User: A tryptophan stands out from the first helix of this target, an SCP2 domain-containing protein from Actinomycetes. How does the starting minibinder sit around it?

Target: MRAVLTWMIAVLSNQVAQAPVAGLDAGVALTLTGPGGGTWWIDEAGAFAPANGTVAAHVTAPALTFPDWGTQRSSWRDRDVTITGDAELAARFLDSVNVI

Starting binder: SHIKFMLDNFGLDGLIEFIEEFIDILKMGLNSDDKEVKEQSASPADFIVDIFKGEKKYEQADGLLKDLKKAYNDMDFDKMISLVEKILNIVKN

Predicted structure:
Amino acid sequence: MRAVLTWMIAVLSNQVAQAPVAGLDAGVALTLTGPGGGTWWIDEAGAFAPANGTVAAHVTAPALTFPDWGTQRSSWRDRDVTITGDAELAARFLDSVNVI
Amino acid sequence: SHIKFMLDNFGLDGLIEFIEEFIDILKMGLNSDDKEVKEQSASPADFIVDIFKGEKKYEQADGLLKDLKKAYNDMDFDKMISLVEKILNIVKN
């Protein structure tokens, strides 16, 4: 899982930096749980680890779900994805995620 | 291209590890009795189809992608694993 997540987060970081959703400067923390997982700080500049500072929203999902919803083979709404904080910002971010 | 991005940022070893880890996810789907686990574990096969489609550096894989897409649609994990292993061999050689 480490190589898969490392690659997907690198692509996501580049995509976010090219076209950040509105309000992403407030920050979204993404935690992927289980093997190869971690926490990334996502803002208009990209995805960064370790996550530092405060964020407006936190998204938590099992790492095994990320290759599925992160590539839009399914909707994140149909998977075990949990949001705390600014749910509207998190939903805008998650809707924009398409690694490929 | 996605293959160029992966090679530029992670090298050939990174691409090999990436495909090997996708095979591991497919094996989790093969070995699970949970419908939801099977559905989410198949996504790597369809993703491989997309990142290799039209890729000139590994055009040898093109003949496998049609079969891999069909195996994904059929949820045939044994075929998906076998086909991704063949693609891995092309990348290694």
């Amino acid at each position: 899982m480490r190589a898969v997540l490392t690659w997907m987060i690198a692509v996501l970081s580049n995509q976010v930096a090219q076209a950040p959703v509105a309000g992403l400067d407030a920050g979204v923390a993404l935690t992927l749980t289980g093997p190869g997982g971690g926490t990334w700080w996502i803002d208009e500049a990209g995805a960064f680890a370790p996550a530092n500072g405060t964020v407006a929203a936190h998204v938590t999902a099992p790492a095994l779900t990320f290759p599925d919803w992160g590539t839009q083979r399914s909707s994140w709404r149909d998977r075990d994805v949990t949001i705390t904080g600014d749910a509207e910002l998190a939903a805008r971010f998650l809707d924009s995620v398409n690694v490929i | 291209s996605h293959i160029k991005f992966m090679l530029d940022n992670f090298g050939l070893d990174g691409l090999i590890e990436f495909i090997e880890e996708f095979i591991d996810i497919l094996k989790m789907g093969l070995n699970s009795d949970d419908k939801e686990v099977k559905e989410q574990s198949a996504s790597p096969a369809d993703f491989i189809v997309d990142i290799f489609k039209g890729e000139k550096k590994y055009e040898q894989a093109d003949g496998l992608l049609k079969d891999l897409k069909k195996a994904y649609n059929d949820m045939d994990f044994d075929k998906m694993i076998s086909l991704v292993e063949k693609i891995l061999n092309i990348v290694k050689n």

Model: The structures and binding effects here are all a model's predictions, with no experiment behind them. That tryptophan, target Trp7, touches Met6 and Phe10 from the binder's first helix, Phe18 from its second and Phe47 from its third. The second helix also meets the target's N-terminus, while the third runs past target Asp68, Arg73 and Arg79.

User: What does S43R do in the third helix?

Model: Its predicted effect is negative. Binder Ser43 hydrogen-bonds to target Asp68 and rests against Arg73, whereas the arginine candidate cannot be placed reliably. A long, positive side chain may be hard to fit near the target's own arginines. The starting design remains the current lead.

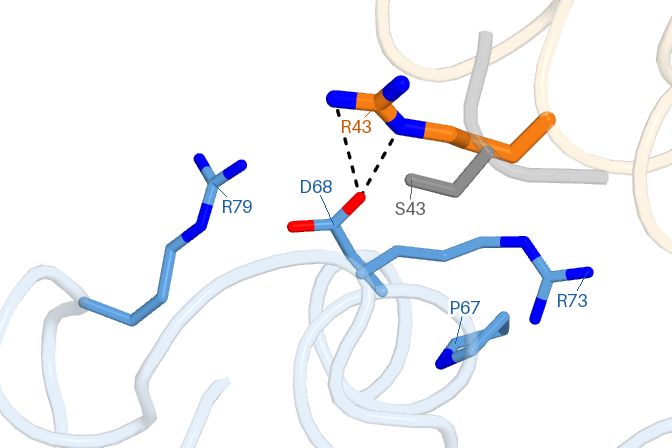
S43R, with the old side chain in gray, the new one in orange, and target Pro67, Asp68, Arg73 and Arg79 in blue. Here and below, any dashes link polar atoms that lie close in one sampled model; the description keeps to bonds found in a majority of the models.

User: And F47H, one turn along?

Model: The predicted effect is neutral, so Phe47 stays. The phenyl ring touches target Trp7, Thr71, Arg73 and Ile100, while the smaller, more polar histidine keeps only Arg73 and Ile100. This suggests that some of the ring's contacts are dispensable.

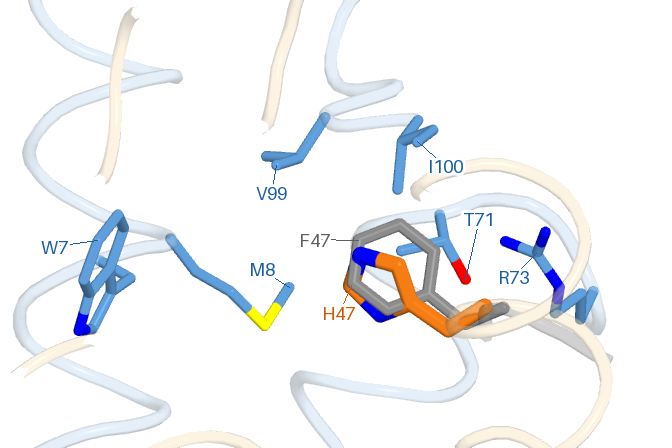
F47H beside target Trp7, Thr71, Arg73 and Ile100.

User: What about E21D in the second helix?

Model: This is also neutral in the prediction and is not adopted. Binder Glu21 hydrogen-bonds to the backbone of target Met1, Arg2, Ala3 and Val4, and the shorter aspartate does the same. Either carboxylate plausibly suits the start of a helix, where backbone NH groups lack partners.

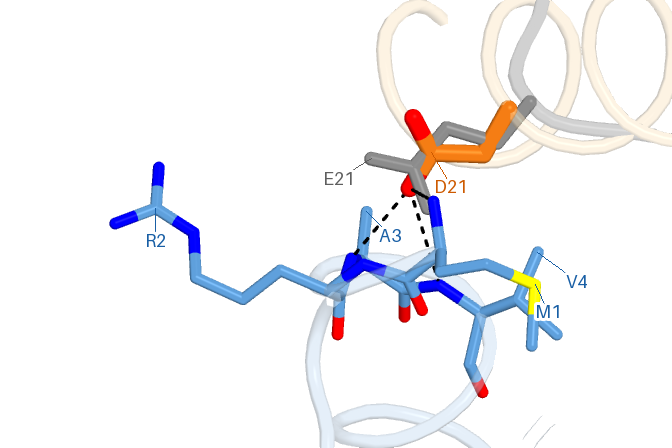
E21D with target Met1 through Val4.

User: How does S43V fare?

Model: The predicted effect is positive. Valine gives up serine's hydrogen bond but lies against target Pro67 and Asp68. Nearby, binder Gln40 gains a hydrogen bond to Asp68 and contact with target Leu64 and Thr65. A compact nonpolar group probably suits the proline ring. This candidate becomes the current lead.

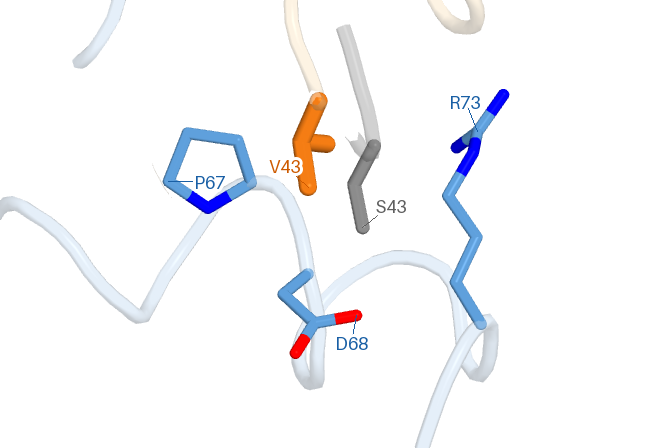
S43V near target Pro67, Asp68 and Arg73.

User: Suppose Q40E and D50W are added together in the third helix?

Model: The predicted effect is strongly negative, and both are dropped. In the current lead, Gln40 hydrogen-bonds to target Asp68, and Asp50 forms a salt bridge with target Arg73. This candidate's binding geometry is uncertain. Glutamate might repel Asp68, and tryptophan cannot form the salt bridge, but neither mutation can be singled out.

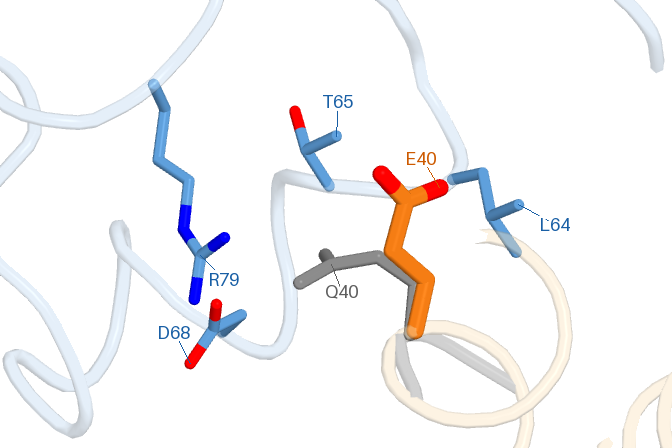
Q40E, with the variant laid onto the earlier design's pose, near target Leu64, Thr65, Asp68 and Arg79.

User: What happens with I51A, further down that helix?

Model: It has a negative predicted effect, so Ile51 is kept. Both side chains only graze target Trp7 and Ile100, yet contacts vanish elsewhere: binder Phe10 with Trp7, binder Glu21 with Arg2, and binder Met28 with Leu64. The larger isoleucine may help hold the binder's helices in position.

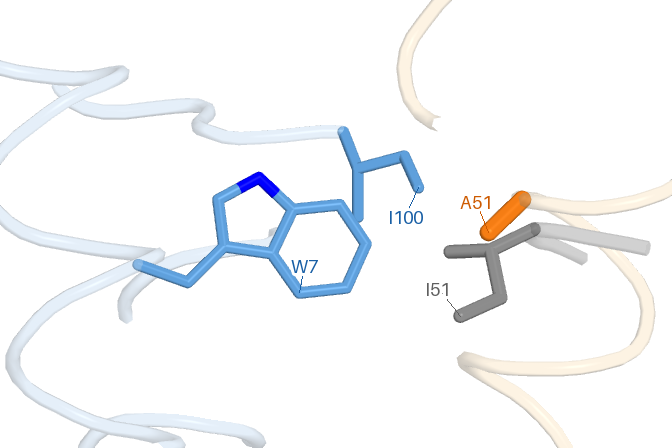
I51A alongside target Trp7 and Ile100.

User: And F47I?

Model: The predicted effect is about nil, and the current lead stands. There, Phe47 reaches target Trp7, Met8, Pro67, Thr71 and Ile100. Isoleucine retains just Trp7 and Pro67, and binder His2 also loses touch with Trp7. As with histidine, a smaller footprint seems tolerable here.

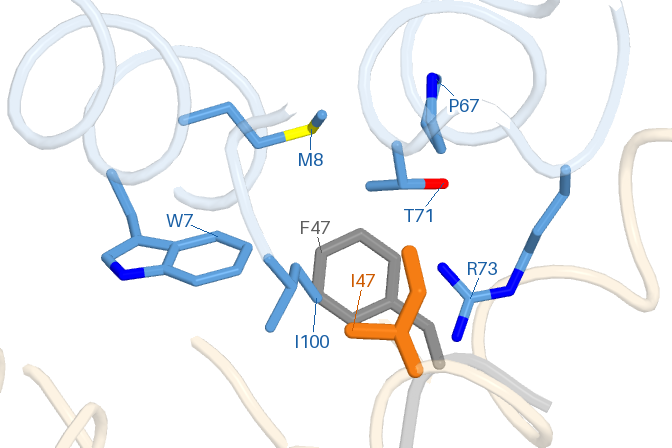
F47I among target Trp7, Met8, Pro67, Thr71 and Ile100.

User: What does I25F do in the second helix?

Model: The effect is predicted to be negative, and Ile25 stays. Either residue touches target Met1, but with phenylalanine, binder Met28 no longer meets target Leu64. The bulkier ring finds no new partner and may push this end of the helix away.

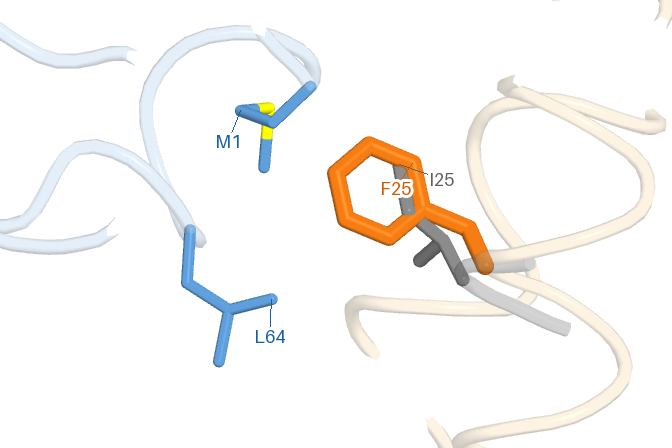
I25F with target Met1 and Leu64.

User: How about F18Y with F22Y, on the same helix?

Model: Together they have a negative predicted effect and are set aside. Like the phenylalanines, both tyrosines contact target Val4, and Tyr18 also meets Trp7. However, binder Phe5 loses Trp7, and binder Phe47 trades target Met8 and Pro67 for Arg73. Hydroxyl groups may be awkward on this nonpolar surface, though either mutation could be responsible.

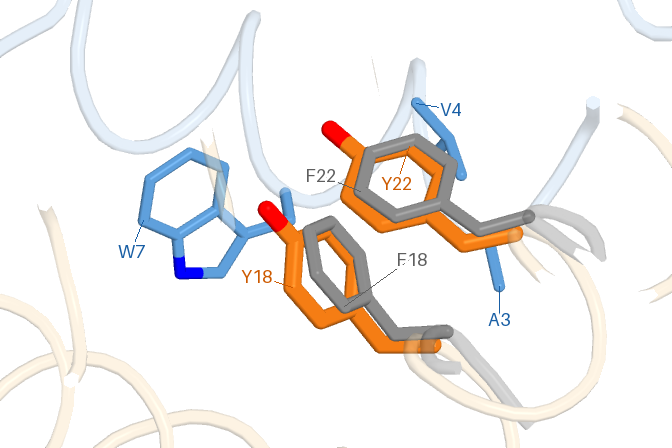
F18Y and F22Y beside target Ala3, Val4 and Trp7.

User: What if E21Q replaces the acid with an amide?

Model: That comes out negative in the prediction, so Glu21 remains. Glutamine still hydrogen-bonds to the backbone of target Met1, Arg2 and Ala3, but loses the bond to Val4 and the packing against Arg2. A neutral amide probably complements the helix's partially positive end less well than an acid does.

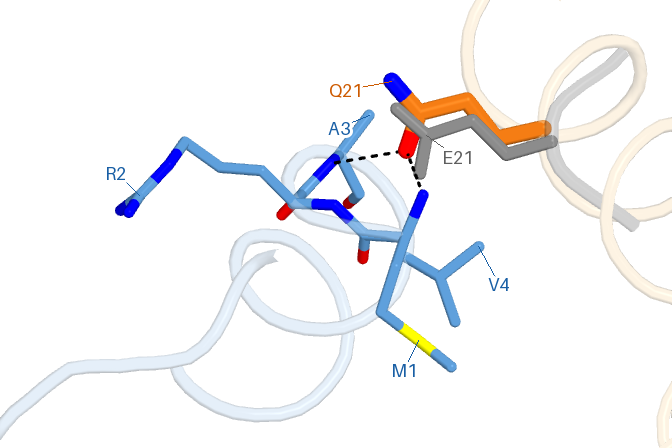
E21Q at target Met1, Arg2, Ala3 and Val4.

User: And F10W, in the first helix?

Model: Here the predicted effect is negative, and Phe10 is retained. Both rings lie against target Thr6, Trp7 and Ala10, so the contacts do not explain the difference.

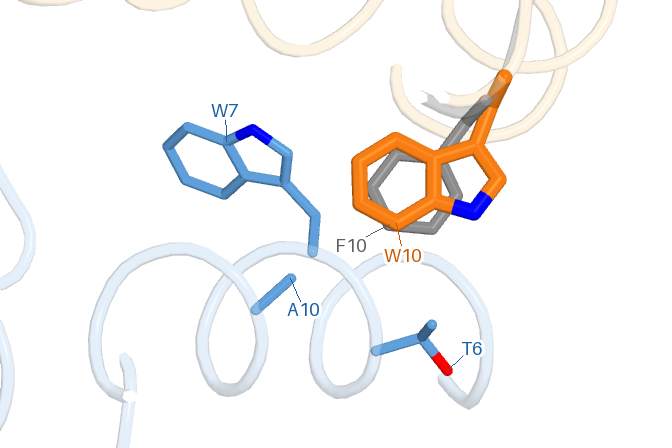
F10W next to target Thr6, Trp7 and Ala10.

User: What comes of F5L in that helix?

Model: A large negative effect is predicted. In the current lead, Phe5 covers target Trp7, Ala10 and Val11, whereas leucine merely brushes Trp7 and Val11. Being hydrophobic is apparently not enough without the ring's reach and broad face. Phe5 stays.

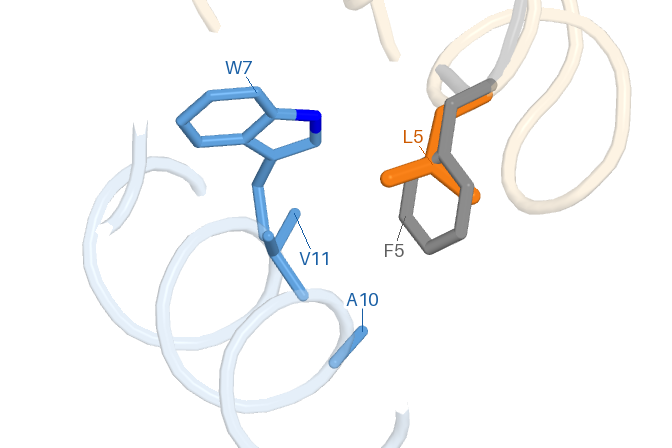
F5L with target Trp7, Ala10 and Val11.

User: How does the charge reversal E21K turn out?

Model: Its predicted effect is strongly negative, and it is discarded. Glu21 caps the target's first helix, while the lysine candidate has no dependable bound arrangement. Lysine's charged amine cannot accept those backbone hydrogen bonds and would likely be repelled by the helix's positive end.

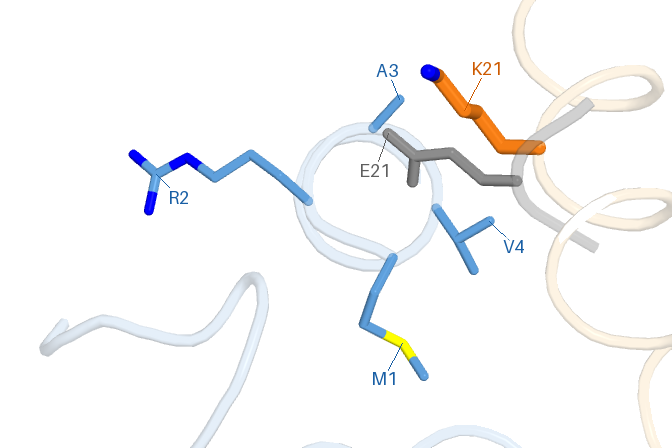
E21K near target Met1 through Val4.

User: What about combining E21D and F47I?

Model: For the pair, the predicted effect is positive. Asp21 preserves the backbone hydrogen bonds and now rests against target Val4 instead of Arg2. Ile47 touches target Pro67 and Ile100, giving up Trp7, Met8 and Thr71. Each mutation is neutral alone, E21D in the Ser43 background, and the contacts do not show why they help together. Both join Val43 in the current lead.

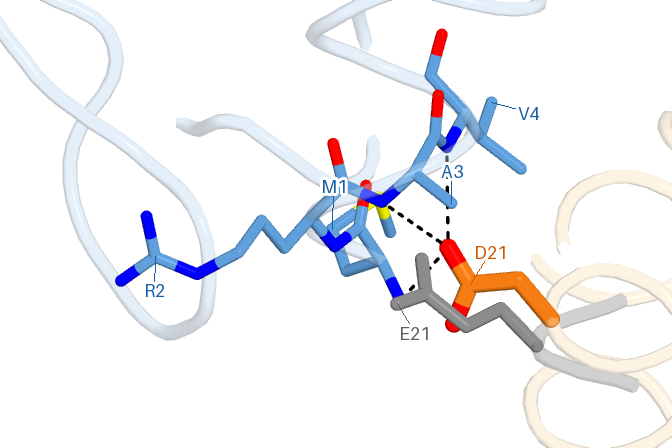
E21D beside target Met1, Arg2, Ala3 and Val4.

User: And V37L, early in the third helix?

Model: The prediction shows a negative effect, so Val37 is kept. Both residues touch target Leu64, but binder Asp21 loses its packing against target Val4. The longer side chain might shift how the binder sits.

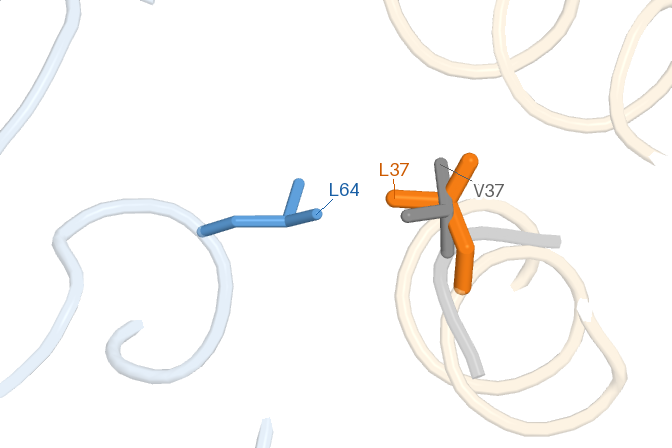
V37L next to target Leu64.

User: What does Q40L do?

Model: It has a positive predicted effect and enters the current lead. Leucine loses glutamine's hydrogen bond to target Asp68, but still lies against Leu64, Thr65 and Asp68 and also reaches Arg79. Binder Glu39 gains a salt bridge with that arginine. Nonpolar packing and the new charge pair may outweigh the lost bond.

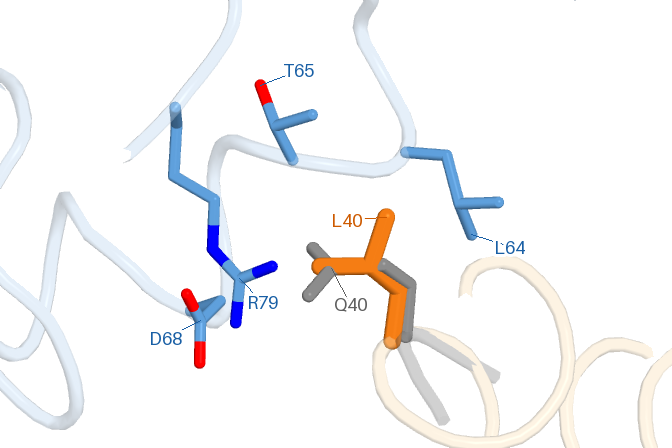
Q40L among target Leu64, Thr65, Asp68 and Arg79.

User: How do L40K and V43R fare together?

Model: Their predicted effect is sharply negative, and neither is carried forward. Lys40 keeps target Leu64 and Thr65 but loses Asp68 and Arg79. Arg43 forms a salt bridge with target Asp68 and touches Arg73, yet leaves Pro67 and comes close to the positive Arg79. Binder Asp46 also stops packing against Arg73, although binder Ile47 gains Arg73 and binder Ile51 gains Ile100. Repulsion and lost nonpolar packing plausibly outweigh these gains, with each mutation's share unknown.

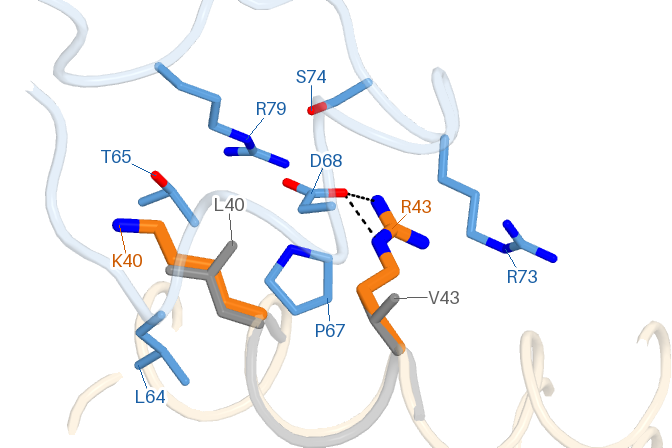
L40K and V43R with target Leu64, Pro67, Asp68, Arg73 and Arg79.

User: And F18V, in the second helix?

Model: The predicted effect is positive, making this candidate the current lead. Valine keeps phenylalanine's contacts with target Val4 and Trp7 and adds Ala3. A smaller nonpolar side chain may let the two helices settle closer together.

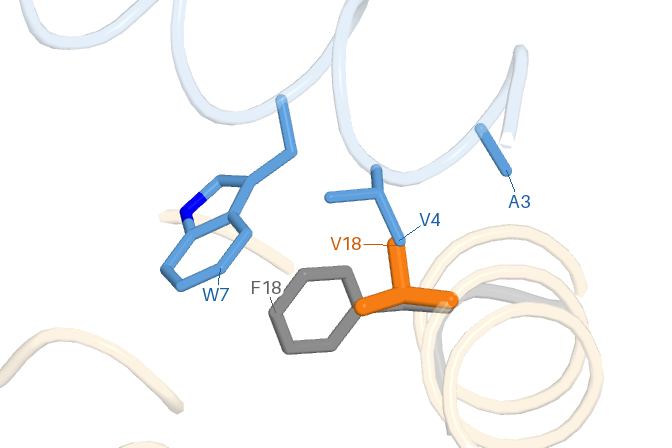
F18V beside target Ala3, Val4 and Trp7.

User: Which design is best overall?

Model: The one carrying F18V, E21D, Q40L, S43V and F47I. Its predicted binding is far better than the starting design's, and its interface is modelled with confidence.

Its sequence: SHIKFMLDNFGLDGLIEVIEDFIDILKMGLNSDDKEVKELSAVPADIIVDIFKGEKKYEQADGLLKDLKKAYNDMDFDKMISLVEKILNIVKN

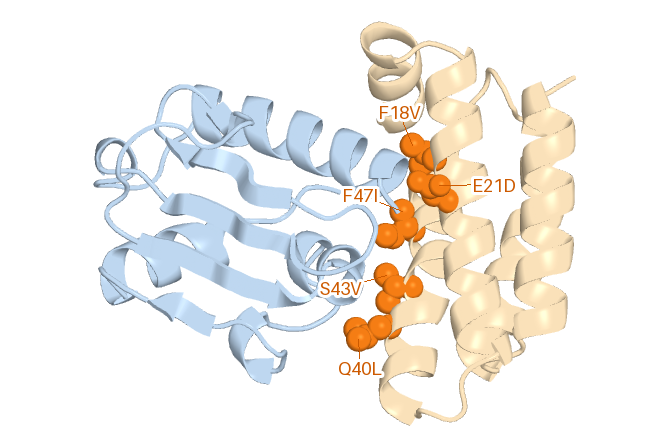
The whole final complex, with the target in pale blue, the binder in pale orange, and side chains that differ from the start as orange spheres.

User: So what does this target want from a binder?

Model: The predictions favor a nonpolar cover over target Trp7 and its neighbors, built from binder Phe5, Met6, Phe10, Val18, Phe22, Ile47 and Ile51. Size depends on position: phenylalanine does much better than leucine at 5, and isoleucine better than alanine at 51, while valine beats phenylalanine at 18. Position 47 is more tolerant.

They also favor an acid at binder position 21 to cap the target's first helix, with aspartate ahead when paired with Ile47. Along target Leu64 to Asp68, aliphatic Leu40 and Val43 are preferred, flanked by binder Glu36 and Glu39 pairing with target Arg79, and binder Asp46 and Asp50 with target Arg73.

They disfavor removing or reversing the charge at 21, arginine at 43, and extra bulk at 10, 25 or 37. Tyrosines at 18 and 22, charges at 40 and tryptophan at 50 also look unfavorable, though that evidence comes only from paired mutations.